The starting design was a nanobody modelled against a helical surface of an Actinomycetes protein containing an RNA polymerase sigma-70 region 2 domain.

Target sequence: MRGKDPGRLSARSNPTLKDRPMLMALAFRMVGSTHDAEDVVQETYARWYAMSPSARAGIKSATAWLVRVAGRICLDHLGSARVRREKYTGEWLP

Starting nanobody, numbered sequentially along the chain: QVQLVESGGGLVQAGGSLRLSCAASGRTSSLGAMGWFRQAPGKEREFVAAIRLSGGETYYADSVKGRFTISRDNAKNTVYLQMNSLKPEDTAVYYCAASLSSRLPVSGPSTYAYWGQGTQVTVSS

Predicted starting complex, target first:
């Protein structure tokens, strides 16, 4: 009977937070920067906890969901050539 | 932990102007960026504009450059989208979004953990 324990909110007690080191390793491998990897992981968990309780309850594996979301953020990071200001390319459009 | 509330949507004639507002509440001190996306019926959600909250740098989709301006109220966690020279193609639900990151790309919806409920903008010809 999980989820009925009323008072354990520490990082070690939260099942999804136990995945953080693996997510960091995945994100670092994809984006190559510790700072960017930290942002990926931070945003991944923010999205998890921003979901409604009913949406979270519908997810079969929290770990699989976290990996998929972190990967998607990494891919968007790697493929982001659309916004020239972010890249500081030196070319300025009117 | 962060709630976003859009306002300012409505019906406007082509060539007109509208200003959208997005008020952020909750744990807003950790936000790194805020932006606007839009979605027309049957289409994918697309990036419109974003602003970095620490440095104020702004970003625009090509389709709105020169017509739309994103800005923020320094005293509040509120961002605005001033939309000028509106076209029927601008008709969509406009969503405010916020990210904790000050460095991840702003044009991808995947980088935004927090989303508003959307406000309708309808531009009649």
């Amino acid at each position: 009977m999980r989820g009925k324990d009323p008072g354990r909110l520490s990082a070690r007690s939260n099942p999804t937070l136990k995945d953080r080191p693996m997510l960091m390793a995945l994100a670092f491998r994809m984006v190559g920067s510790t700072h960017d990897a930290e942002d990926v992981v931070q945003e991944t968990y923010a999205r998890w906890y921003a979901m409604s309780p009913s949406a979270r309850a519908g997810i079969k594996s929290a770990t699989a969901w976290l990996v998929r979301v972190a990967g998607r953020i990494c891919l968007d990071h790697l493929g982001s050539a659309r916004v020239r200001r972010e890249k500081y390319t030196g070319e300025w459009l009117p | 932990q962060v709630q976003l509330v859009e306002s300012g949507g409505g019906l406007v004639q082509a060539g007109g102007s509208l200003r959208l507002s997005c008020a952020a509440s909750g744990r807003t001190s950790s936000l790194g960026a805020m932006g606007w996306f839009r979605q027309a019926p049957g289409k994918e959600r697309e990036f419109v504009a974003a602003i970095r909250l620490s440095g104020g740098e702004t970003y625009y989709a090509d389709s709105v450059k020169g017509r739309f301006t994103i800005s923020r109220d320094n005293a509040k966690n509120t961002v605005y989208l001033q939309m000028n020279s509106l076209k029927p193609e601008d008709t969509a639900v406009y969503y405010c979004a916020a990210s904790l990151s000050s460095r991840l790309p702003v044009s991808g919806p995947s980088t935004y953990a927090y989303w508003g409920q959307g406000t309708q903008v309808t531009v009649s010809s």

The binder sat on the target mainly through CDR3. Its Ser99, Ser101, Arg103 and Ser110 made polar contacts with the target's acidic Asp36, Asp39, Glu43 and Asp76, while its Leu100, Leu104, Pro105, Ala113 and Tyr114 packed against the helices. All structures and binding outcomes described here were computed, and none was tested experimentally.

## Tyr114→Met

The Tyr114→Met mutant was built from the parent sequence and was predicted to be the weaker binder. The binder's tyrosine had rested on the target's Ala50, and with methionine no reliable pose emerged. A flexible chain may have been a poor replacement for the broad, rigid ring.

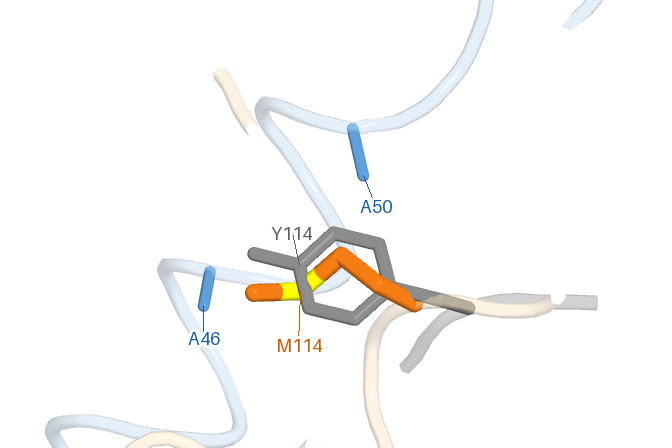
Tyr114→Met near target Ala46 and Ala50, with the old side chain gray, the new one orange and target residues blue. Throughout, dashed lines are the polar contacts of just the one model drawn; the text follows the consensus of the predictions, so the two can differ.

## Arg52→Phe/Arg103→Ile

The Arg52→Phe/Arg103→Ile mutant was dropped, with far worse predicted binding. Arg52, in CDR2, had made no steady contact, whereas Arg103 had packed on target His35 and formed salt bridges with Asp36 and Asp39. Losing that charge pairing was the likelier cause, although the substitutions were not separated.

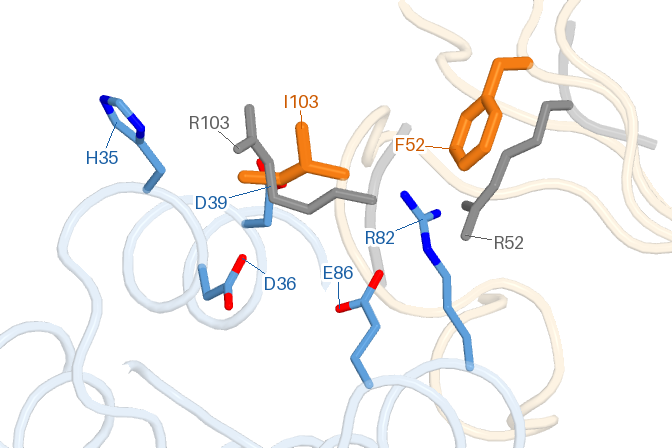
Arg52→Phe/Arg103→Ile with target His35, Asp36, Asp39, Arg82 and Glu86.

## Ser102→Asn/Thr111→Ile

The binder was changed by Ser102→Asn/Thr111→Ile, with essentially no net effect on predicted binding. The pose shifted, but position 102 still only grazed target Asp39, and position 111 Glu43 and Ile73. Neither substitution was kept.

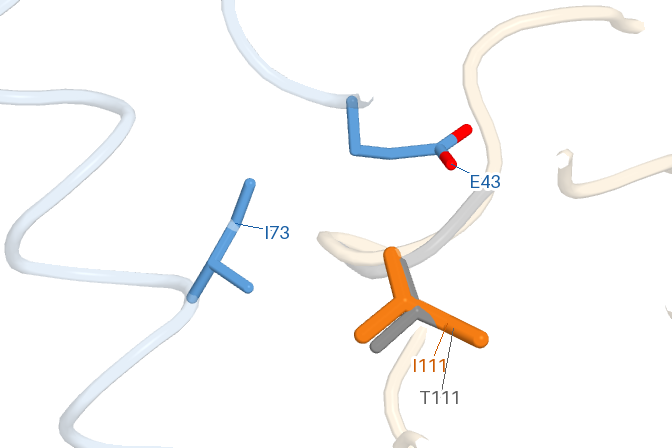
Thr111→Ile near target Glu43 and Ile73.

## Tyr59→Asn/Ala113→Leu

Made from the same parent, Tyr59→Asn/Ala113→Leu was modelled as much the weaker binder and could not be placed with confidence. Tyr59, in CDR2, had packed on target Glu86. Ala113 had fitted against target Ala46 and Arg47, its backbone hydrogen-bonded to Glu43. Lost aromatic packing, crowding by leucine, or both could have been responsible.

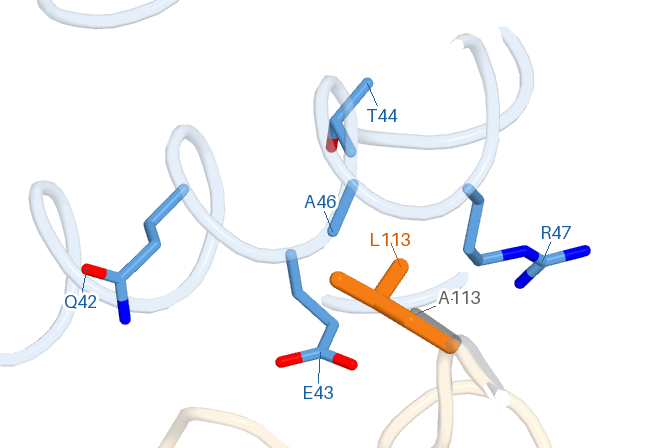
Ala113→Leu, laid onto the parent's pose, with target Glu43, Ala46 and Arg47.

## Tyr112→Gln

The Tyr112→Gln mutant was set aside, being expected to bind far worse. The tyrosine had only brushed target Glu43 and Arg47, so direct contacts did not explain the loss. Its ring may have supported the shape of CDR3.

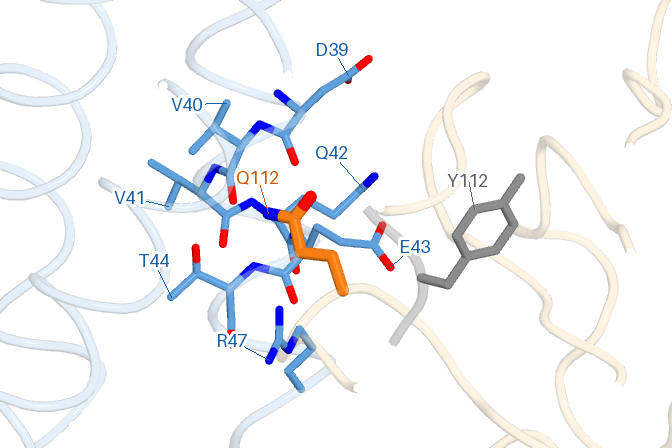
Tyr112→Gln, laid onto the parent's pose, near target Glu43 and Arg47.

## Leu104→Tyr

Introducing Leu104→Tyr severely impaired predicted binding. Leucine had nestled among target Asp39, Val40 and His77, and the mutant found no dependable pose. A larger ring with a polar tip probably fitted this space badly.

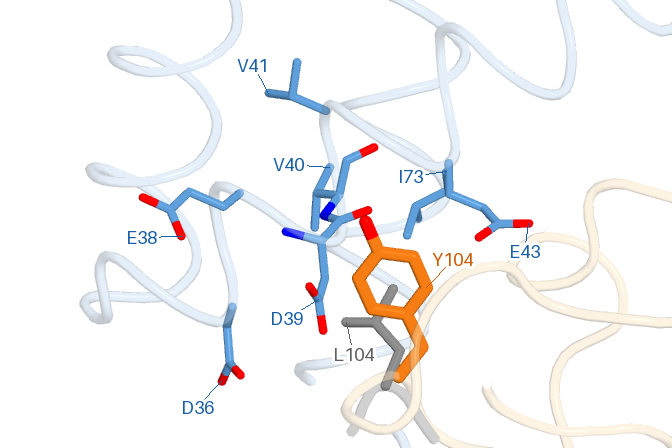
Leu104→Tyr, laid onto the parent's pose, with target Asp39, Val40 and Ile73.

## Thr58→Trp/Tyr114→Ile

The Thr58→Trp/Tyr114→Ile mutant was computed to be weaker than the parent sequence, and its placement was uncertain. Thr58, in CDR2, had no lasting contact, while Tyr114 had covered target Ala50. The result agreed with a preference for the ring at 114, but the added tryptophan could also have contributed.

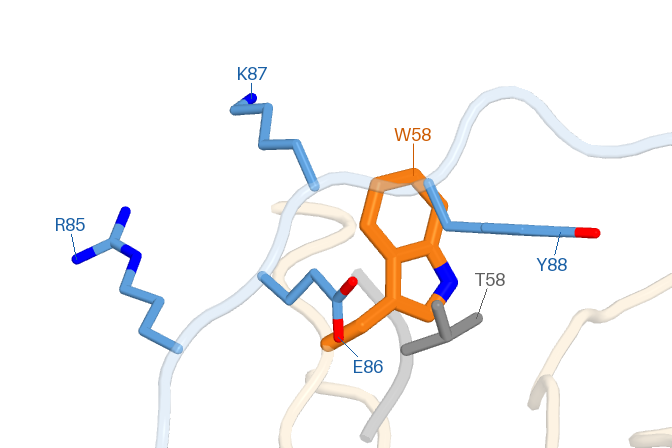
Thr58→Trp near target Arg85, Glu86, Lys87 and Tyr88.

## Leu104→Asn

The Leu104→Asn mutant was discarded for much poorer predicted binding. Asparagine resembles leucine in shape, but offered a polar amide where hydrocarbon had met target Val40 and His77. Together with the tyrosine result, this suggested that both size and nonpolar character mattered.

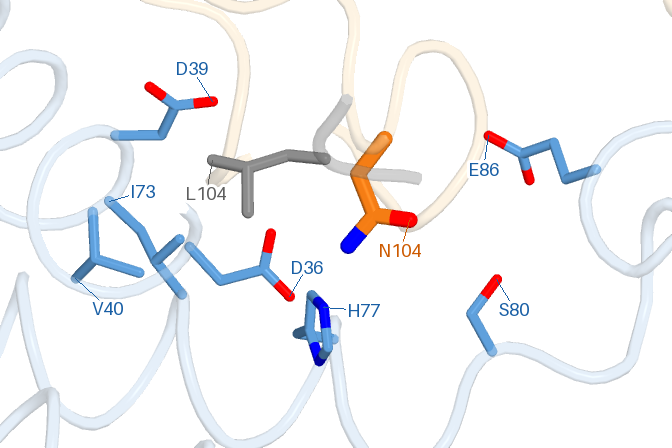
Leu104→Asn, laid onto the parent's pose, with target Asp39, Val40 and His77.

## Tyr114→Arg

With Tyr114→Arg, predicted binding suffered a large impairment and no credible pose remained. A positive charge plausibly suited the methyl group of target Ala50 even less than methionine had. Every replacement tried here removed the ring, which may also have supported the end of the loop.

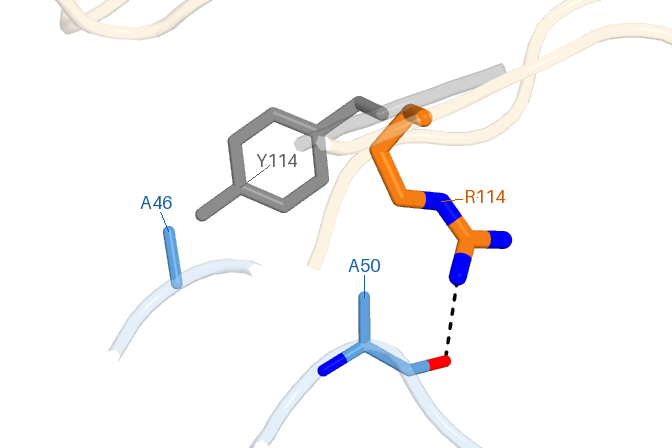
Tyr114→Arg near target Ala46 and Ala50.

## Val106→Tyr

The Val106→Tyr mutant was modelled as a weaker binder than its parent. Valine had made only a glancing contact with target Glu86, and the mutant's position was unresolved. The contacts gave no clear reason, though added bulk may have disturbed CDR3.

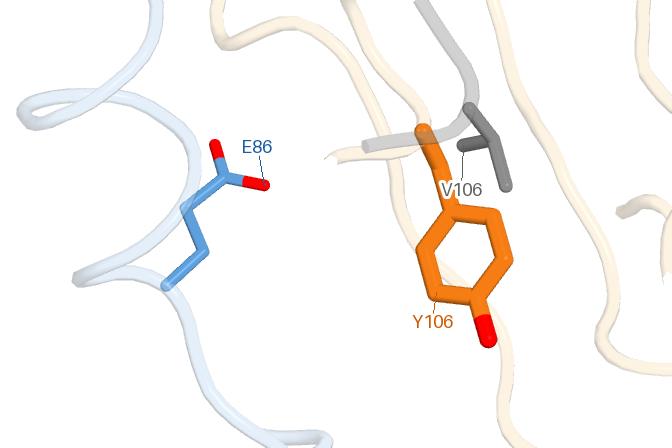
Val106→Tyr near target Glu86.

## Thr111→Met

The Thr111→Met mutant was kept as the new parent sequence, with far better predicted binding. Threonine had scarcely reached target Glu43 and Ile73. In a shifted pose, methionine packed on Asp76 and His77. Its long, unbranched chain apparently reached a surface that the shorter, β-branched threonine and isoleucine had not.

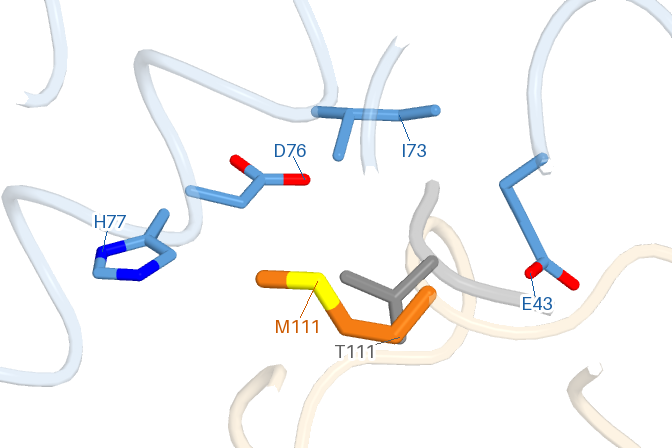
Thr111→Met with target Glu43, Ile73, Asp76 and His77.

## Ser99→Ile

The new parent was changed by Ser99→Ile, and a sharp fall in predicted binding followed. Serine had hydrogen-bonded to target Glu43. Isoleucine could not supply that hydroxyl, and its bulk may also have strained the start of CDR3.

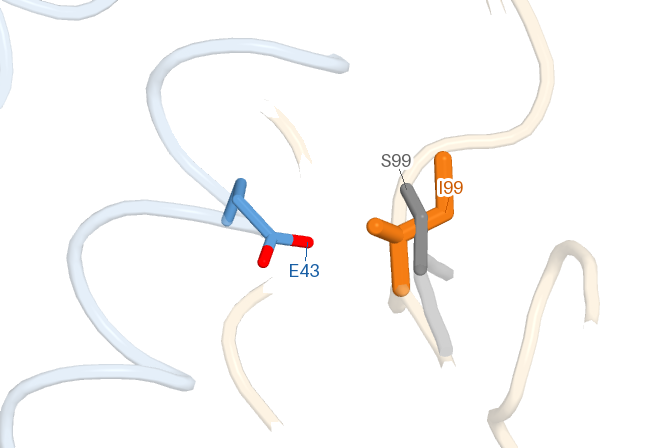
Ser99→Ile near target Glu43.

## Ala113→Thr

The Ala113→Thr mutant was predicted to be the stronger binder and became the parent sequence. Threonine preserved the packing on target Ala46 and Arg47, and hydrogen-bonded to Glu43 through its side chain where alanine had used its backbone. A compact donor seemed well suited to this carboxylate. Elsewhere, the binder's Leu100 picked up packing on Glu43, while its Tyr114 lost contact with Ala50, so that contact was apparently dispensable.

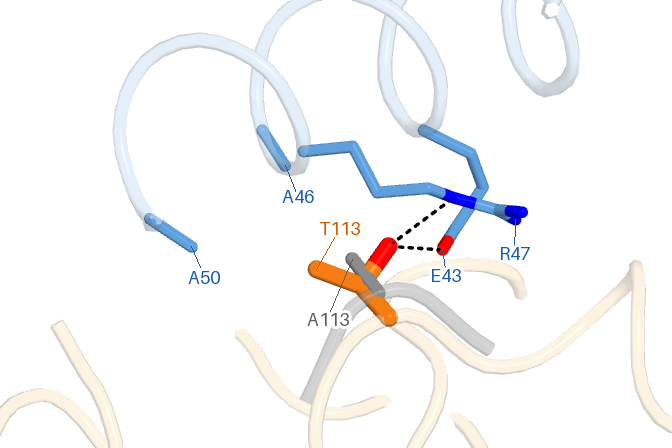
Ala113→Thr with target Glu43, Ala46, Arg47 and Ala50.

## Ser101→Val/Thr113→Ser

The Ser101→Val/Thr113→Ser mutant was rejected, its computed binding far worse. Ser101 had hydrogen-bonded to target Asp39 and, through its backbone, to Glu43. Valine removed the hydroxyl there, while serine at 113 kept a hydroxyl but gave up a methyl group near target Ala46 and Arg47. Either loss could have mattered.

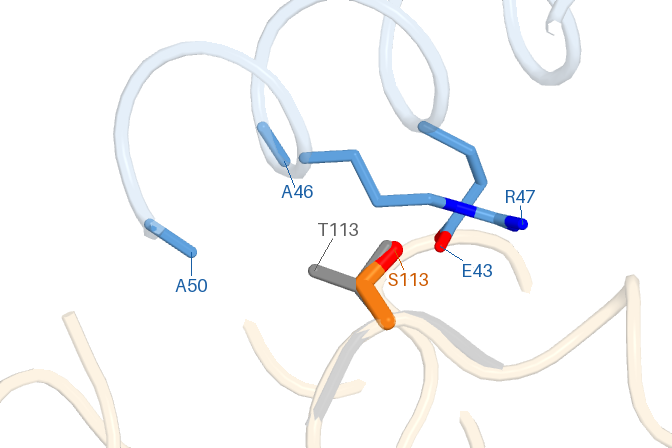
Thr113→Ser, laid onto the parent's pose, with target Glu43, Ala46, Arg47 and Ala50.

## Ser101→Trp/Ser110→Asn

The substitutions Ser101→Trp/Ser110→Asn greatly weakened predicted binding and left no trustworthy pose. Ser101 again lost its hydroxyl beside target Asp39. Ser110 had hydrogen-bonded to target Asp76 and, by its backbone, to Arg47. Larger side chains may have upset these close polar contacts, but neither position could be singled out.

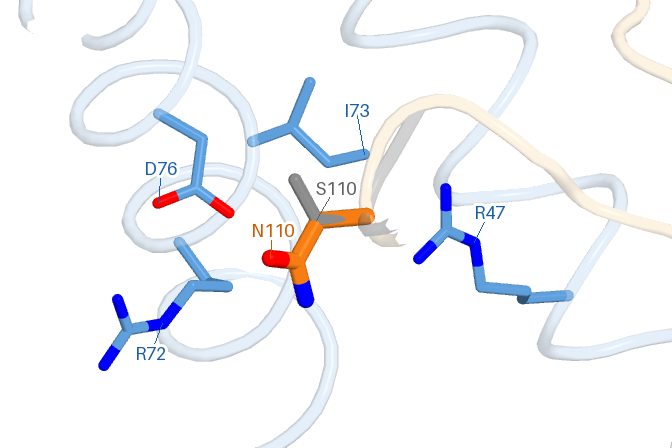
Ser110→Asn, laid onto the parent's pose, with target Arg47, Arg72, Ile73 and Asp76.

## Arg103→Asp

The Arg103→Asp mutant was expected to be far weaker than the parent sequence. Arginine had formed a salt bridge with target Asp39, packed on His35 and hydrogen-bonded to its backbone. Aspartate was probably too short to reach these partners and brought a like charge to an acidic patch.

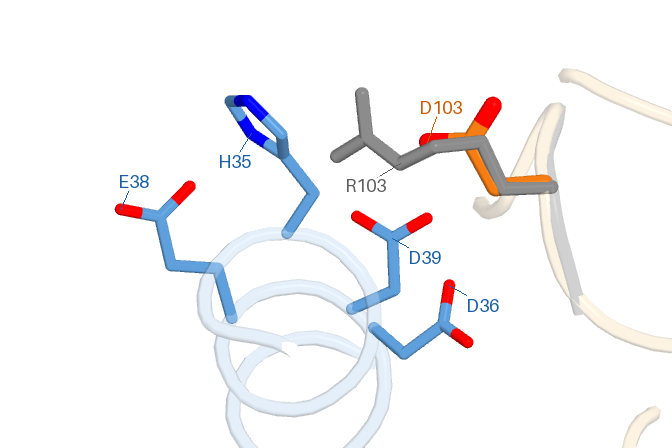
Arg103→Asp, laid onto the parent's pose, with target His35, Asp36, Glu38 and Asp39.

## Ser102→Arg

The Ser102→Arg mutant brought no real gain or loss in predicted binding and was not retained. Like serine and asparagine, arginine only skimmed target Asp39, and the binder's Leu100 lost its packing on Glu43. The added positive charge formed no salt bridge, perhaps because this side chain pointed away from the surface.

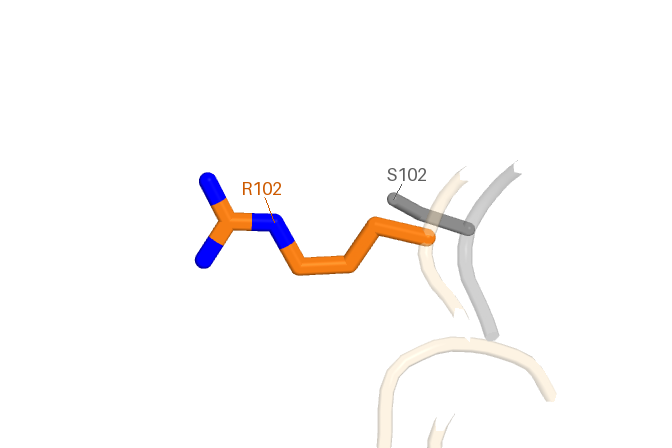
Ser102→Arg, with no target residue close enough to be drawn.

## Arg103→Tyr

The binder was altered by Arg103→Tyr, and a large drop in predicted binding followed. Tyrosine can pack and donate a hydrogen bond, but could not replace the salt bridge to target Asp39. With the isoleucine and aspartate mutants, this pointed to a need for a long, positively charged side chain.

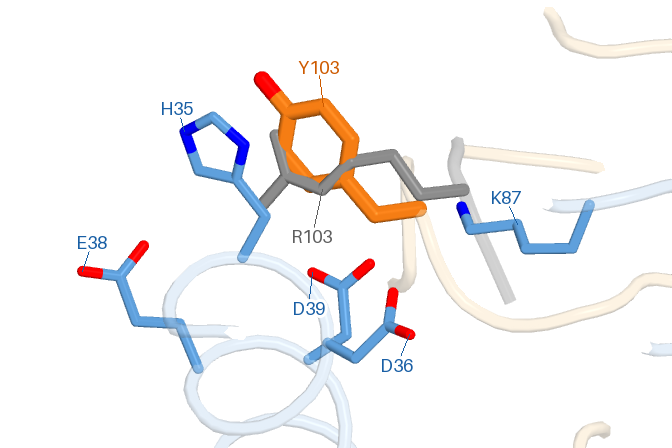
Arg103→Tyr with target His35, Asp36, Glu38 and Asp39.

## Pro105→Ala/Gly108→Leu

The Pro105→Ala/Gly108→Leu mutant was modelled as stronger than its parent and was carried forward. Proline had packed on target His77 and Ser80, whereas alanine, which has a free backbone NH, made a backbone hydrogen bond to His77. Leucine packed on target Asp76, where glycine had made no steady contact. The binder also gained packing of Leu100 on Ala46 and Leu104 on His77, and a hydrogen bond from Ser107 to Ser80. The credit could not be divided between the substitutions.

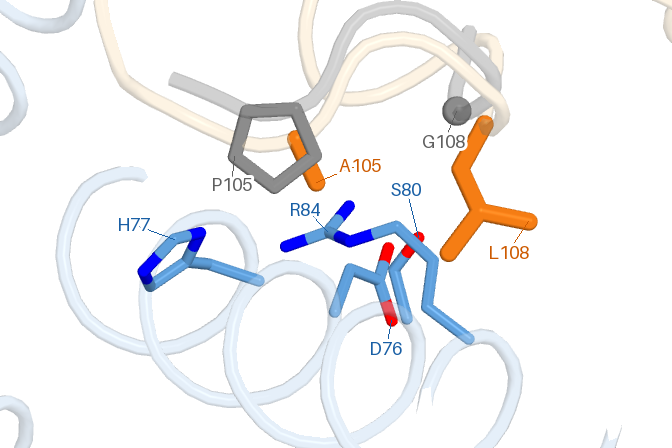
Pro105→Ala/Gly108→Leu with target Asp76, His77, Ser80 and Arg84.

## The resulting design

The best design carried Pro105→Ala/Gly108→Leu/Thr111→Met/Ala113→Thr, all in CDR3. It was predicted to bind far better than the starting nanobody, with a confidently modelled interface.

Final sequence: QVQLVESGGGLVQAGGSLRLSCAASGRTSSLGAMGWFRQAPGKEREFVAAIRLSGGETYYADSVKGRFTISRDNAKNTVYLQMNSLKPEDTAVYYCAASLSSRLAVSLPSMYTYWGQGTQVTVSS

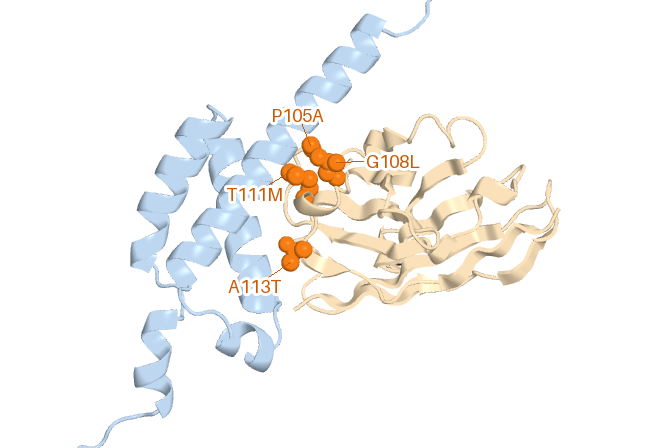
The whole final complex, with the target pale blue, the binder pale orange and side chains that differ from the start as orange spheres.

The predictions favored a CDR3 that met the target's acidic residues with well-placed donors: Arg103 at His35 and Asp39, and small hydroxyl side chains at 101, 110 and 113 facing Asp39, Asp76 and Glu43, respectively. They also favored aliphatic packing, with binder Leu100 on target Gln42 and Ala46, Leu104 on Val40 and His77, and the long Met111 on Ile73, Asp76 and His77. Ala105 and Leu108 were favored as a pair, while position 102 tolerated the polar replacements tried.

The predictions argued against removing the positive charge at 103, placing an aromatic or polar residue at 104, or adding bulk at 99 and 106. Larger residues at 101 and 110, and leucine at 113, were also suspect, though tried only in combinations. Tyr112 and Tyr114 were best left in place, even though neither made a steady contact in the final complex.